The target is a DUS-like FMN-binding domain-containing protein from a Desulfobacterales bacterium.

Target sequence: MDIPVIGNGDIYEPEDARRMLDTTGCALVMVARGARGNPWIFRRINALLTTGEVLPEPDLIERIALCLRHLHHMVVEHGELSGVRRMRKHIVWYTKGLRGGDALRRTLFGLESVAEVEATLKAYLIAHTRERELSSKVQGSRSNLNDLGP

Starting nanobody, numbered sequentially along the chain: QVQLQESGGGLVQAGGSLTLSCAVSGLTSRDTDYGWFRQAPGKEREFVAAIFVIIDFTYYTDSVKGRFTISRDNAKNTVFLQMNSLKPEDTAVYYCAARLLGDGPRFRNPSSWSYWGQGTQVTVSS

A model of the two together, with the target as the first chain:
Amino acid sequence: MDIPVIGNGDIYEPEDARRMLDTTGCALVMVARGARGNPWIFRRINALLTTGEVLPEPDLIERIALCLRHLHHMVVEHGELSGVRRMRKHIVWYTKGLRGGDALRRTLFGLESVAEVEATLKAYLIAHTRERELSSKVQGSRSNLNDLGP
Amino acid sequence: QVQLQESGGGLVQAGGSLTLSCAVSGLTSRDTDYGWFRQAPGKEREFVAAIFVIIDFTYYTDSVKGRFTISRDNAKNTVFLQMNSLKPEDTAVYYCAARLLGDGPRFRNPSSWSYWGQGTQVTVSS
């Protein structure tokens, strides 16, 4: 009876997982670095492998929302001060590659409360959503502020 | 058991207003997103608006920006869609939806939402 083989490597895209399974014959795939700030990669891998569907990567709103949900879970599990401190590594991964990401991370790492982290990430999201609408409106009209609803 | 129940649909003249309500039970986490989708006859269900509770942030599809407002009453666990300046093109069945952490990666895609209401008809006459 064969023992299931777990393949491990740099899996950043669903196709990386398919390639590993195809080239190594492993029964399972472990995702490490590719899951940092990207936990939905598991759903994307599973969809590709089971149905052939290529699910898209999340946009900015999804990334920020997931980062905050992760912060919330860390705070519930470890308390506010410890949760915020533990979350700092994950914030690096969630914010990697974002426009103005260095300044955002510098601000976030000075904060010690959930409320301040939430406010900062919300303000970043508003600015980048409003900036995109302002950029679109400079091409045609001013941005719509209804995105700031309750 | 999670349940979502829409109400407030009906017939309205173009330029008019309606408020849709979605009563939510069995789902009270701050990690919950709520949304409104709509489906016109012969068309796919399409995204209208979402509220991301944990970040207190709202997002709208382009065709409803400036006219529709999504909001939530946390005490009553109710989600609202205020629809102003209605157009015949807004005619559809409107669905309330909810999702939790770990649902799909795109909130505009109906397949990323786990919980759905039965829908309420909105008809806008010219």
């Amino acid at each position: 009876m064969d023992i299931p083989v777990i393949g491990n490597g740099d899996i950043y895209e669903p196709e990386d997982a398919r390639r590993m399974l195809d080239t190594t014959g492993c029964a399972l795939v472990m995702v490490a670095r590719g899951a940092r700030g990207n936990p939905w990669i598991f759903r994307r891998i599973n969809a590709l492998l089971t149905t052939g569907e290529v699910l898209p990567e999340p946009d900015l709103i999804e990334r920020i929302a997931l980062c905050l949900r992760h912060l919330h879970h860390m705070v519930v599990e470890h308390g506010e001060l410890s949760g915020v401190r533990r979350m700092r590594k994950h914030i690096v991964w969630y914010t990697k590659g974002l426009r103005g990401g260095d300044a955002l991370r510098r601000t976030l790492f000075g904060l010690e409360s959930v409320a301040e982290v939430e406010a900062t990430l919300k303000a970043y999201l508003i600015a980048h959503t409003r900036e995109r609408e302002l950029s679109s409106k400079v091409q045609g009209s001013r941005s719509n502020l209804n995105d700031l609803g309750p | 058991q999670v349940q979502l129940q829409e109400s407030g649909g009906g017939l309205v003249q173009a330029g008019g207003s309606l408020t849709l309500s979605c009563a939510v039970s069995g789902l009270t986490s701050r990690d919950t997103d709520y949304g409104w989708f709509r489906q016109a006859p012969g068309k796919e269900r399409e995204f209208v608006a979402a509220i991301f509770v944990i970040i207190d942030f709202t997002y709208y599809t382009d065709s409803v920006k400036g006219r529709f407002t999504i909001s939530r009453d946390n005490a009553k666990n109710t989600v609202f869609l205020q629809m102003n300046s209605l157009k015949p093109e807004d005619t559809a069945v409107y669905y309330c939806a909810a999702r939790l952490l770990g649902d799909g990666p795109r909130f505009r895609n109906p397949s990323s939402w786990s919980y759905w209401g039965q829908g309420t008809q909105v008809t806008v006459s010219s």

All structures, and all verdicts on whether binding improves, weakens or holds, are computed rather than measured.

## Mutant 1: I54R and P105K

Together, I54R in CDR2 and P105K in CDR3 are predicted to be very harmful. In the starting design, I54 rests against target R69 and H72, and P105 against target P56 and P58. The mutant cannot be placed reliably, so its contacts are unknown. Positive charge near target R69 may be unwelcome, but either replacement could be responsible. The starting design remains the baseline.

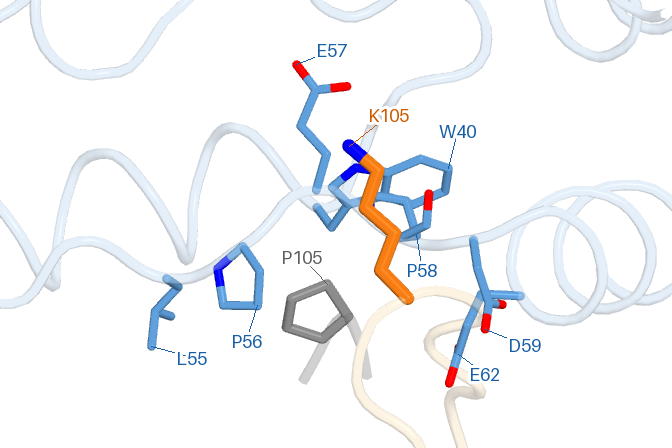
P105K laid onto the earlier pose near target P56 and P58, with the old side chain gray, the new one orange and target residues blue. Dashes in these pictures mark polar contacts in a single prediction; the text counts only contacts that most of the models share.

## Mutant 2: L100I and L101W

The CDR3 pair L100I and L101W is predicted to be neutral and is not kept. Position 100 has no lasting target contact with either side chain. W101 retains leucine's contact with target R69 and also reaches L66, while binder D56 loses its salt bridge to target K122. The gain and loss may cancel.

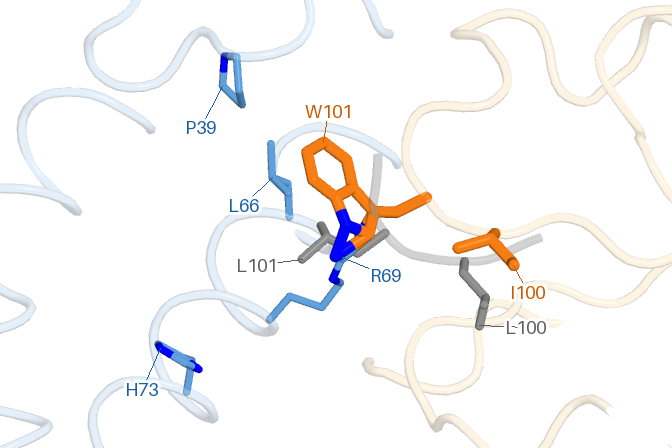
L101W and L100I, with target P39, L66, R69 and H73.

## Mutant 3: D103E

D103E in CDR3 comes out ahead in the prediction and enters the baseline. Aspartate only grazes target R43, whereas the glutamate residue makes a backbone hydrogen bond to it. The charge is unchanged, so the benefit may come from how the loop settles against the arginine.

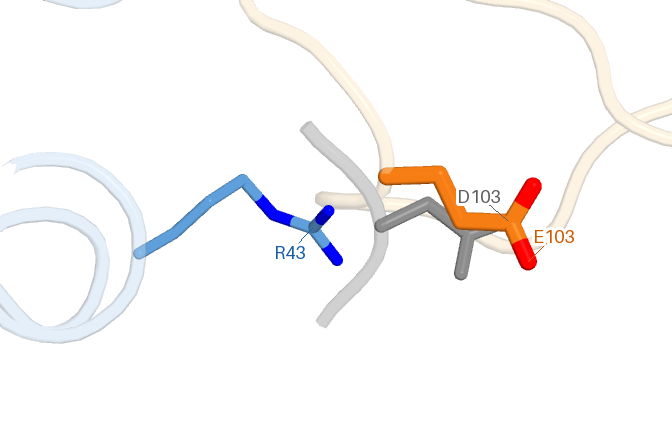
D103E beside target R43.

## Mutant 4: I55F and N109Y

Combining I55F in CDR2 with N109Y in CDR3 is predicted to destabilize the complex, so the baseline stands. I55 lies against target I64 and L68; the larger phenylalanine meets L68, E118, L121 and K122. The nanobody shifts, its D31 and I54 leave target R69, and its D56 loses a backbone hydrogen bond to target K122. Position 109 makes no consistent contact before or after.

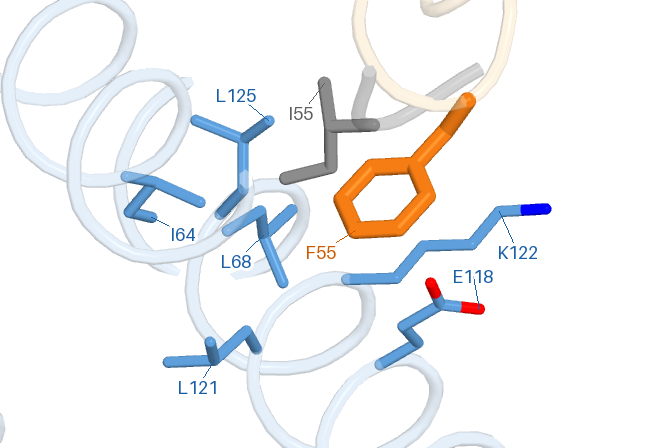
I55F among target I64, L68, E118, L121, K122 and L125.

## Mutant 5: I55F

On its own, I55F is predicted to be strongly deleterious and is dropped. No dependable pose emerges to explain this, though the ring may be too bulky for isoleucine's place against target I64 and L68. The milder loss in mutant 4 suggests that N109Y was not the cause there.

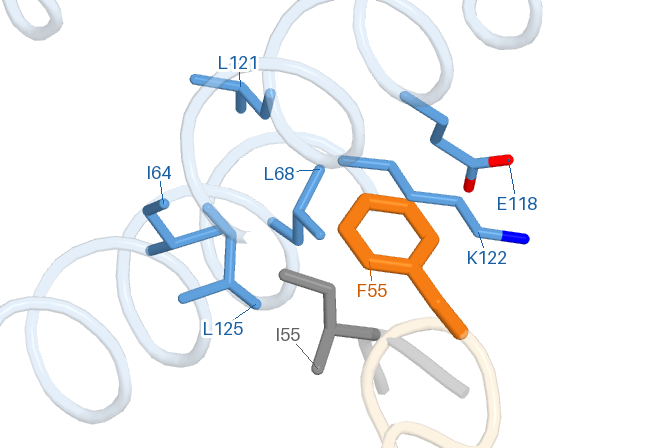
I55F, shown with target I64, L68, L121 and K122.

## Mutant 6: P105F and N109Y

P105F and N109Y, both in CDR3, are predicted to stabilize the complex and are carried forward. Proline touches only target P56 and P58. Phenylalanine keeps both and adds target W40, R43, R44 and L55, whose nonpolar surfaces and flat arginine groups suit an aromatic ring. Nearby, binder R106 gains a backbone hydrogen bond to target E62, and binder R108 a salt bridge to target D59. Y109 has no regular partner, so F105 is the likelier contributor, although it is not tested alone.

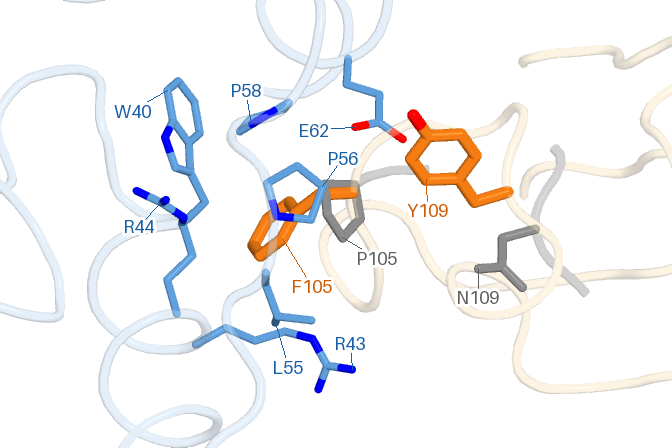
P105F and N109Y, with target W40, R43, R44, L55, P56 and P58.

## Mutant 7: I55F

Made on the updated baseline, I55F comes out behind in the prediction and is discarded. Isoleucine here touches target L68, while phenylalanine also reaches I64, E118, L121, K122 and L125. Yet the nanobody moves: its I54 leaves target R69 and H72 for I61 and I64, and its D33 approaches the like-charged target E62. The ring seems to gain its contacts by displacing its neighbours.

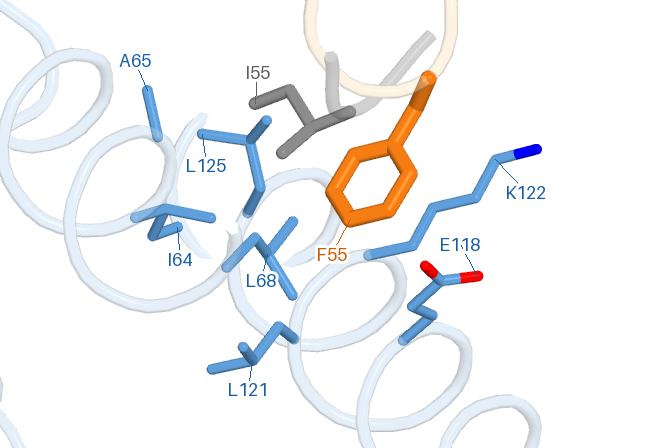
I55F near target I64, L68, E118, L121, K122 and L125.

## Mutant 8: R99P and F105V

The CDR3 replacements R99P and F105V are predicted to be harmful, and neither is kept. Proline removes the salt bridge from R99 to target E62. Valine gives up the whole patch around target W40 and P58, merely brushing E62. The shifted pose brings new polar contacts with target R69, apparently too little to compensate. The costs of the two replacements cannot be separated.

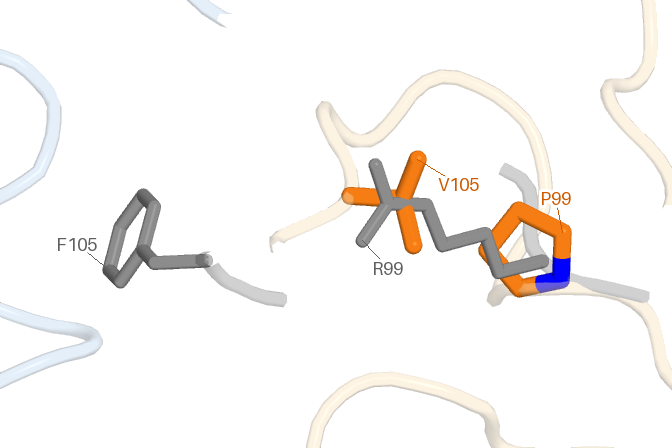
F105V and R99P, with the old binder laid onto the new pose and no target residue near enough to draw.

## Mutant 9: D56Y and F105I

With D56Y in CDR2 and F105I in CDR3, the design falls far behind in the prediction, leaving the baseline unchanged. D56 holds target K122 through a salt bridge and a backbone hydrogen bond, whereas the uncharged tyrosine hardly reaches it. I105 covers most of phenylalanine's patch, losing target R43 and adding E57. This points toward D56Y as the larger cost, without isolating it.

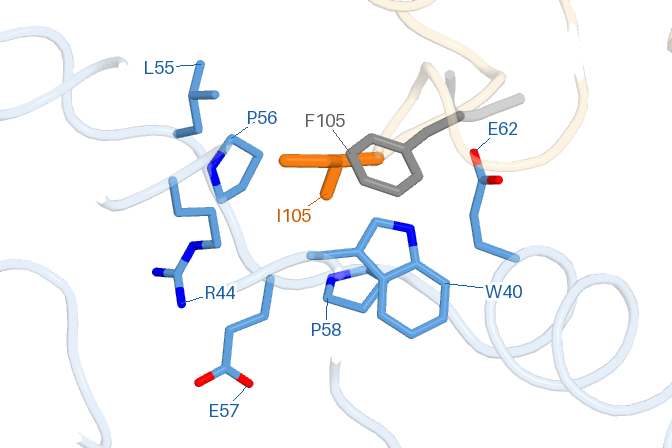
F105I against target W40, R44, L55, P56, E57 and P58.

## Mutant 10: F57Y and R99G

F57Y in CDR2 plus R99G in CDR3 is predicted to destabilize the complex severely and is rejected. Y57 keeps target I61 and L125 but loses I126. Glycine cannot form the salt bridge to target E62 and may loosen CDR3. As the pose moves, binder D56 also loses both its bonds to target K122. As in mutant 8, removing R99 accompanies a shifted pose and a poorer result.

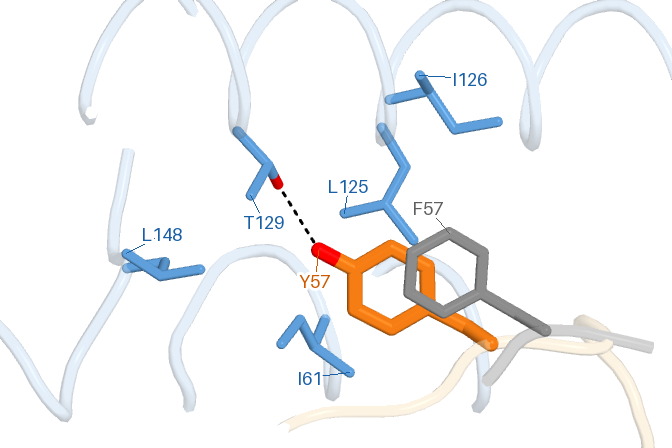
F57Y with target I61, L125, I126 and T129.

## Mutant 11: D33A and E103D

D33A in CDR1, paired with the CDR3 reversion E103D, is predicted to be beneficial, and both join the baseline. Their own contacts do not explain why: position 33 has no persistent partner, and position 103 keeps its backbone hydrogen bond to target R43. In the adjusted pose, binder F105 and F107 gain backbone hydrogen bonds to target D59, while binder Y59 and L101 lose some packing. Removing a negative charge that can approach target E62 may help, but this is an inference.

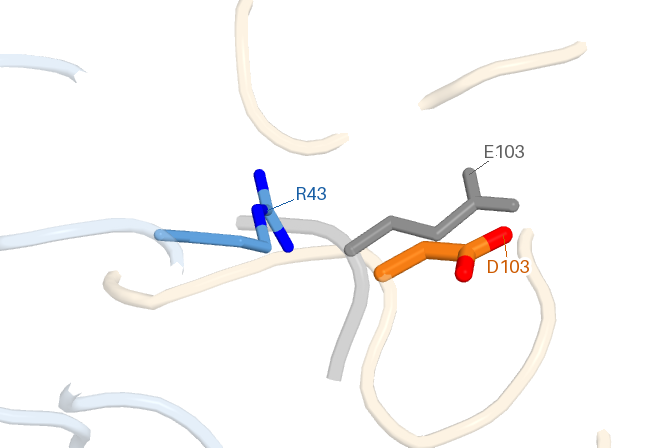
E103D next to target R43.

## Mutant 12: D56S and F107I

D56S in CDR2 and F107I in CDR3 are predicted to be harmless, but bring no gain and are not adopted. Serine loses the salt bridge to target K122 yet preserves the backbone hydrogen bond. I107 stops packing against target D59 but retains its backbone bond there and its contact with target I61. The pose shifts, and binder F52 picks up target A65. The backbone bonds may matter more than these particular side chains.

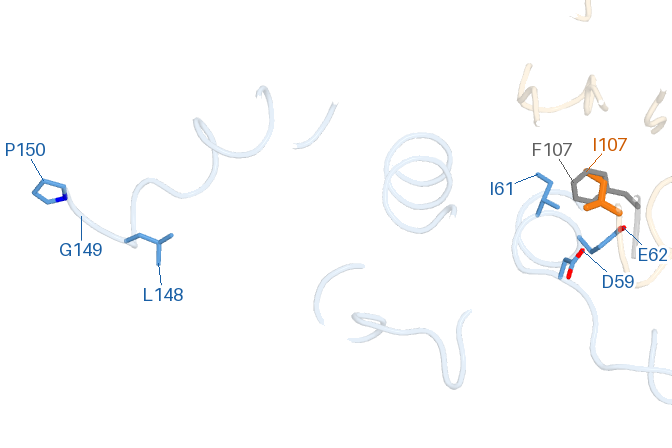
F107I near target D59, I61 and E62.

## Mutant 13: I55F and D103E

Pairing I55F with D103E is predicted to be highly deleterious, so the baseline holds. F55 keeps target L68 and K122 and trades L121 for I61, I64, A65 and L125. E103 adds a salt bridge to target R69. Despite these gains, the nanobody shifts and its I54 loses target A65, R69 and H72, resembling the displacement seen with I55F alone in mutant 7.

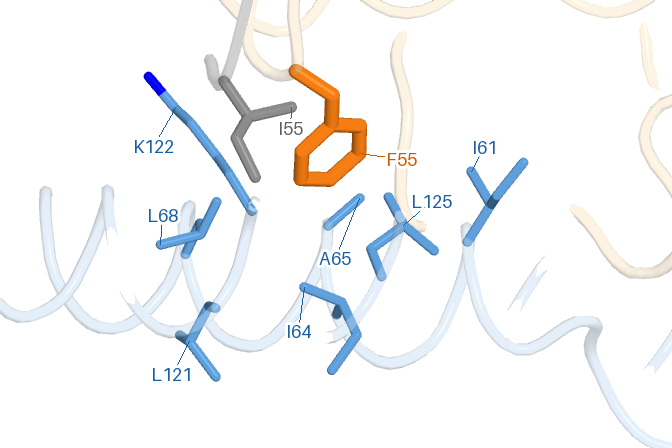
I55F among target I61, I64, A65, L68, K122 and L125.

## Mutant 14: D103E and P110A

The prediction puts D103E with P110A, both in CDR3, level with the baseline, which is retained. Either acidic residue makes the backbone hydrogen bond to target R43, and neither residue at 110 engages the target steadily. Glutamate's earlier advantage may be absent because aspartate now makes the same bond.

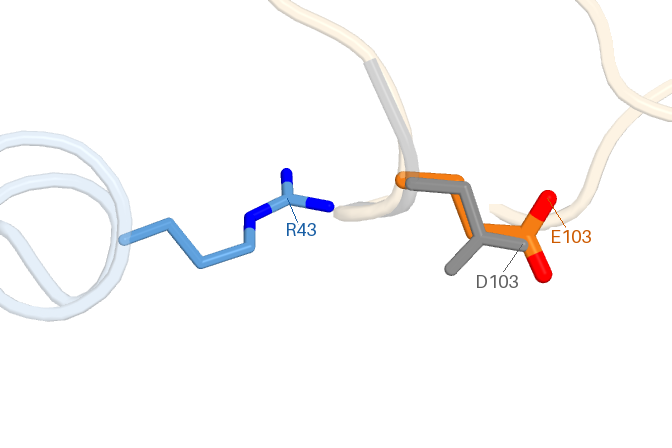
D103E alongside target R43.

## Mutant 15: F57Y and D103E

F57Y together with D103E is predicted to be neutral and is not carried forward. Tyrosine preserves phenylalanine's packing against target I61, L125 and I126 and adds a hydrogen bond to T129, with no evident benefit. Position 103 still bonds to target R43. Tolerance of Y57 here makes R99G the likelier cause of the loss in mutant 10, although the baselines differ.

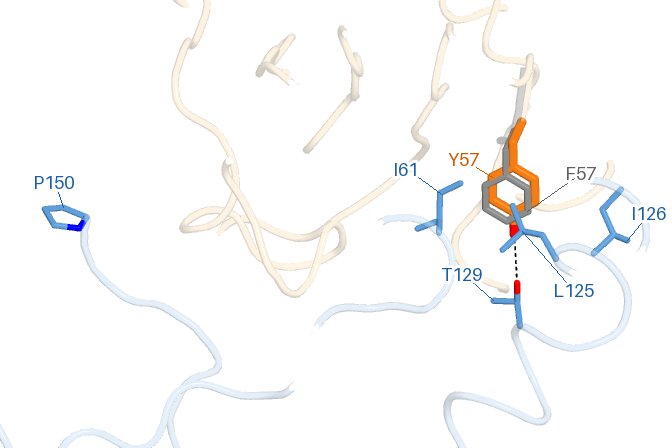
F57Y beside target I61, L125, I126 and T129.

## What the predictions favor

The best design is mutant 11, which comes out far ahead of the start in the prediction. It carries D33A, P105F and N109Y, with position 103 back at aspartate.

Its sequence: QVQLQESGGGLVQAGGSLTLSCAVSGLTSRDTAYGWFRQAPGKEREFVAAIFVIIDFTYYTDSVKGRFTISRDNAKNTVFLQMNSLKPEDTAVYYCAARLLGDGFRFRYPSSWSYWGQGTQVTVSS

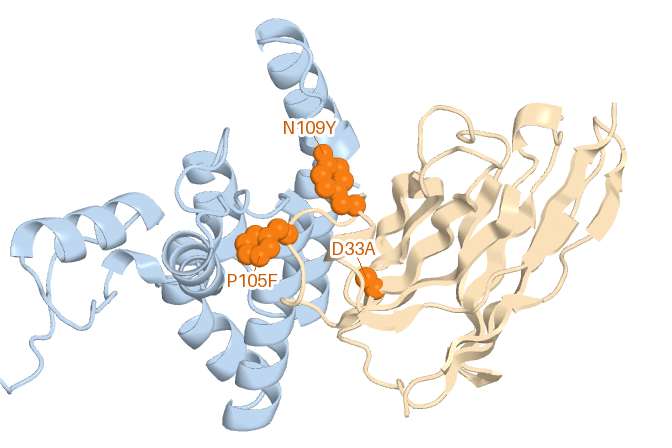
The whole final complex, with the target pale blue, the binder pale orange and side chains that differ from the start as orange spheres.

CDR2 and CDR3 carry most of this confidently modelled interface. In CDR2, the predictions favor isoleucines at 54 and 55 against the target helix bearing L68, and an aromatic ring at 57 against target I61, L125 and I126. Position 56 appears to need a small residue, aspartate or serine, that keeps the backbone bond to target K122.

In CDR3, they favor phenylalanine at 105 on the patch around target W40 and P58, and arginine at 99 opposite target E62. Either acidic residue serves at 103 in the best design, and phenylalanine or isoleucine at 107. Binder A33 and Y109 accompany gains, but neither has a steady contact to explain its role.

The clearest replacement to avoid is I55F, predicted to be harmful in every background tried, even when it adds contacts. I54R, P105K, D56Y, valine or isoleucine at 105, and removal of R99 also look unfavorable, though each is tested only as part of a pair.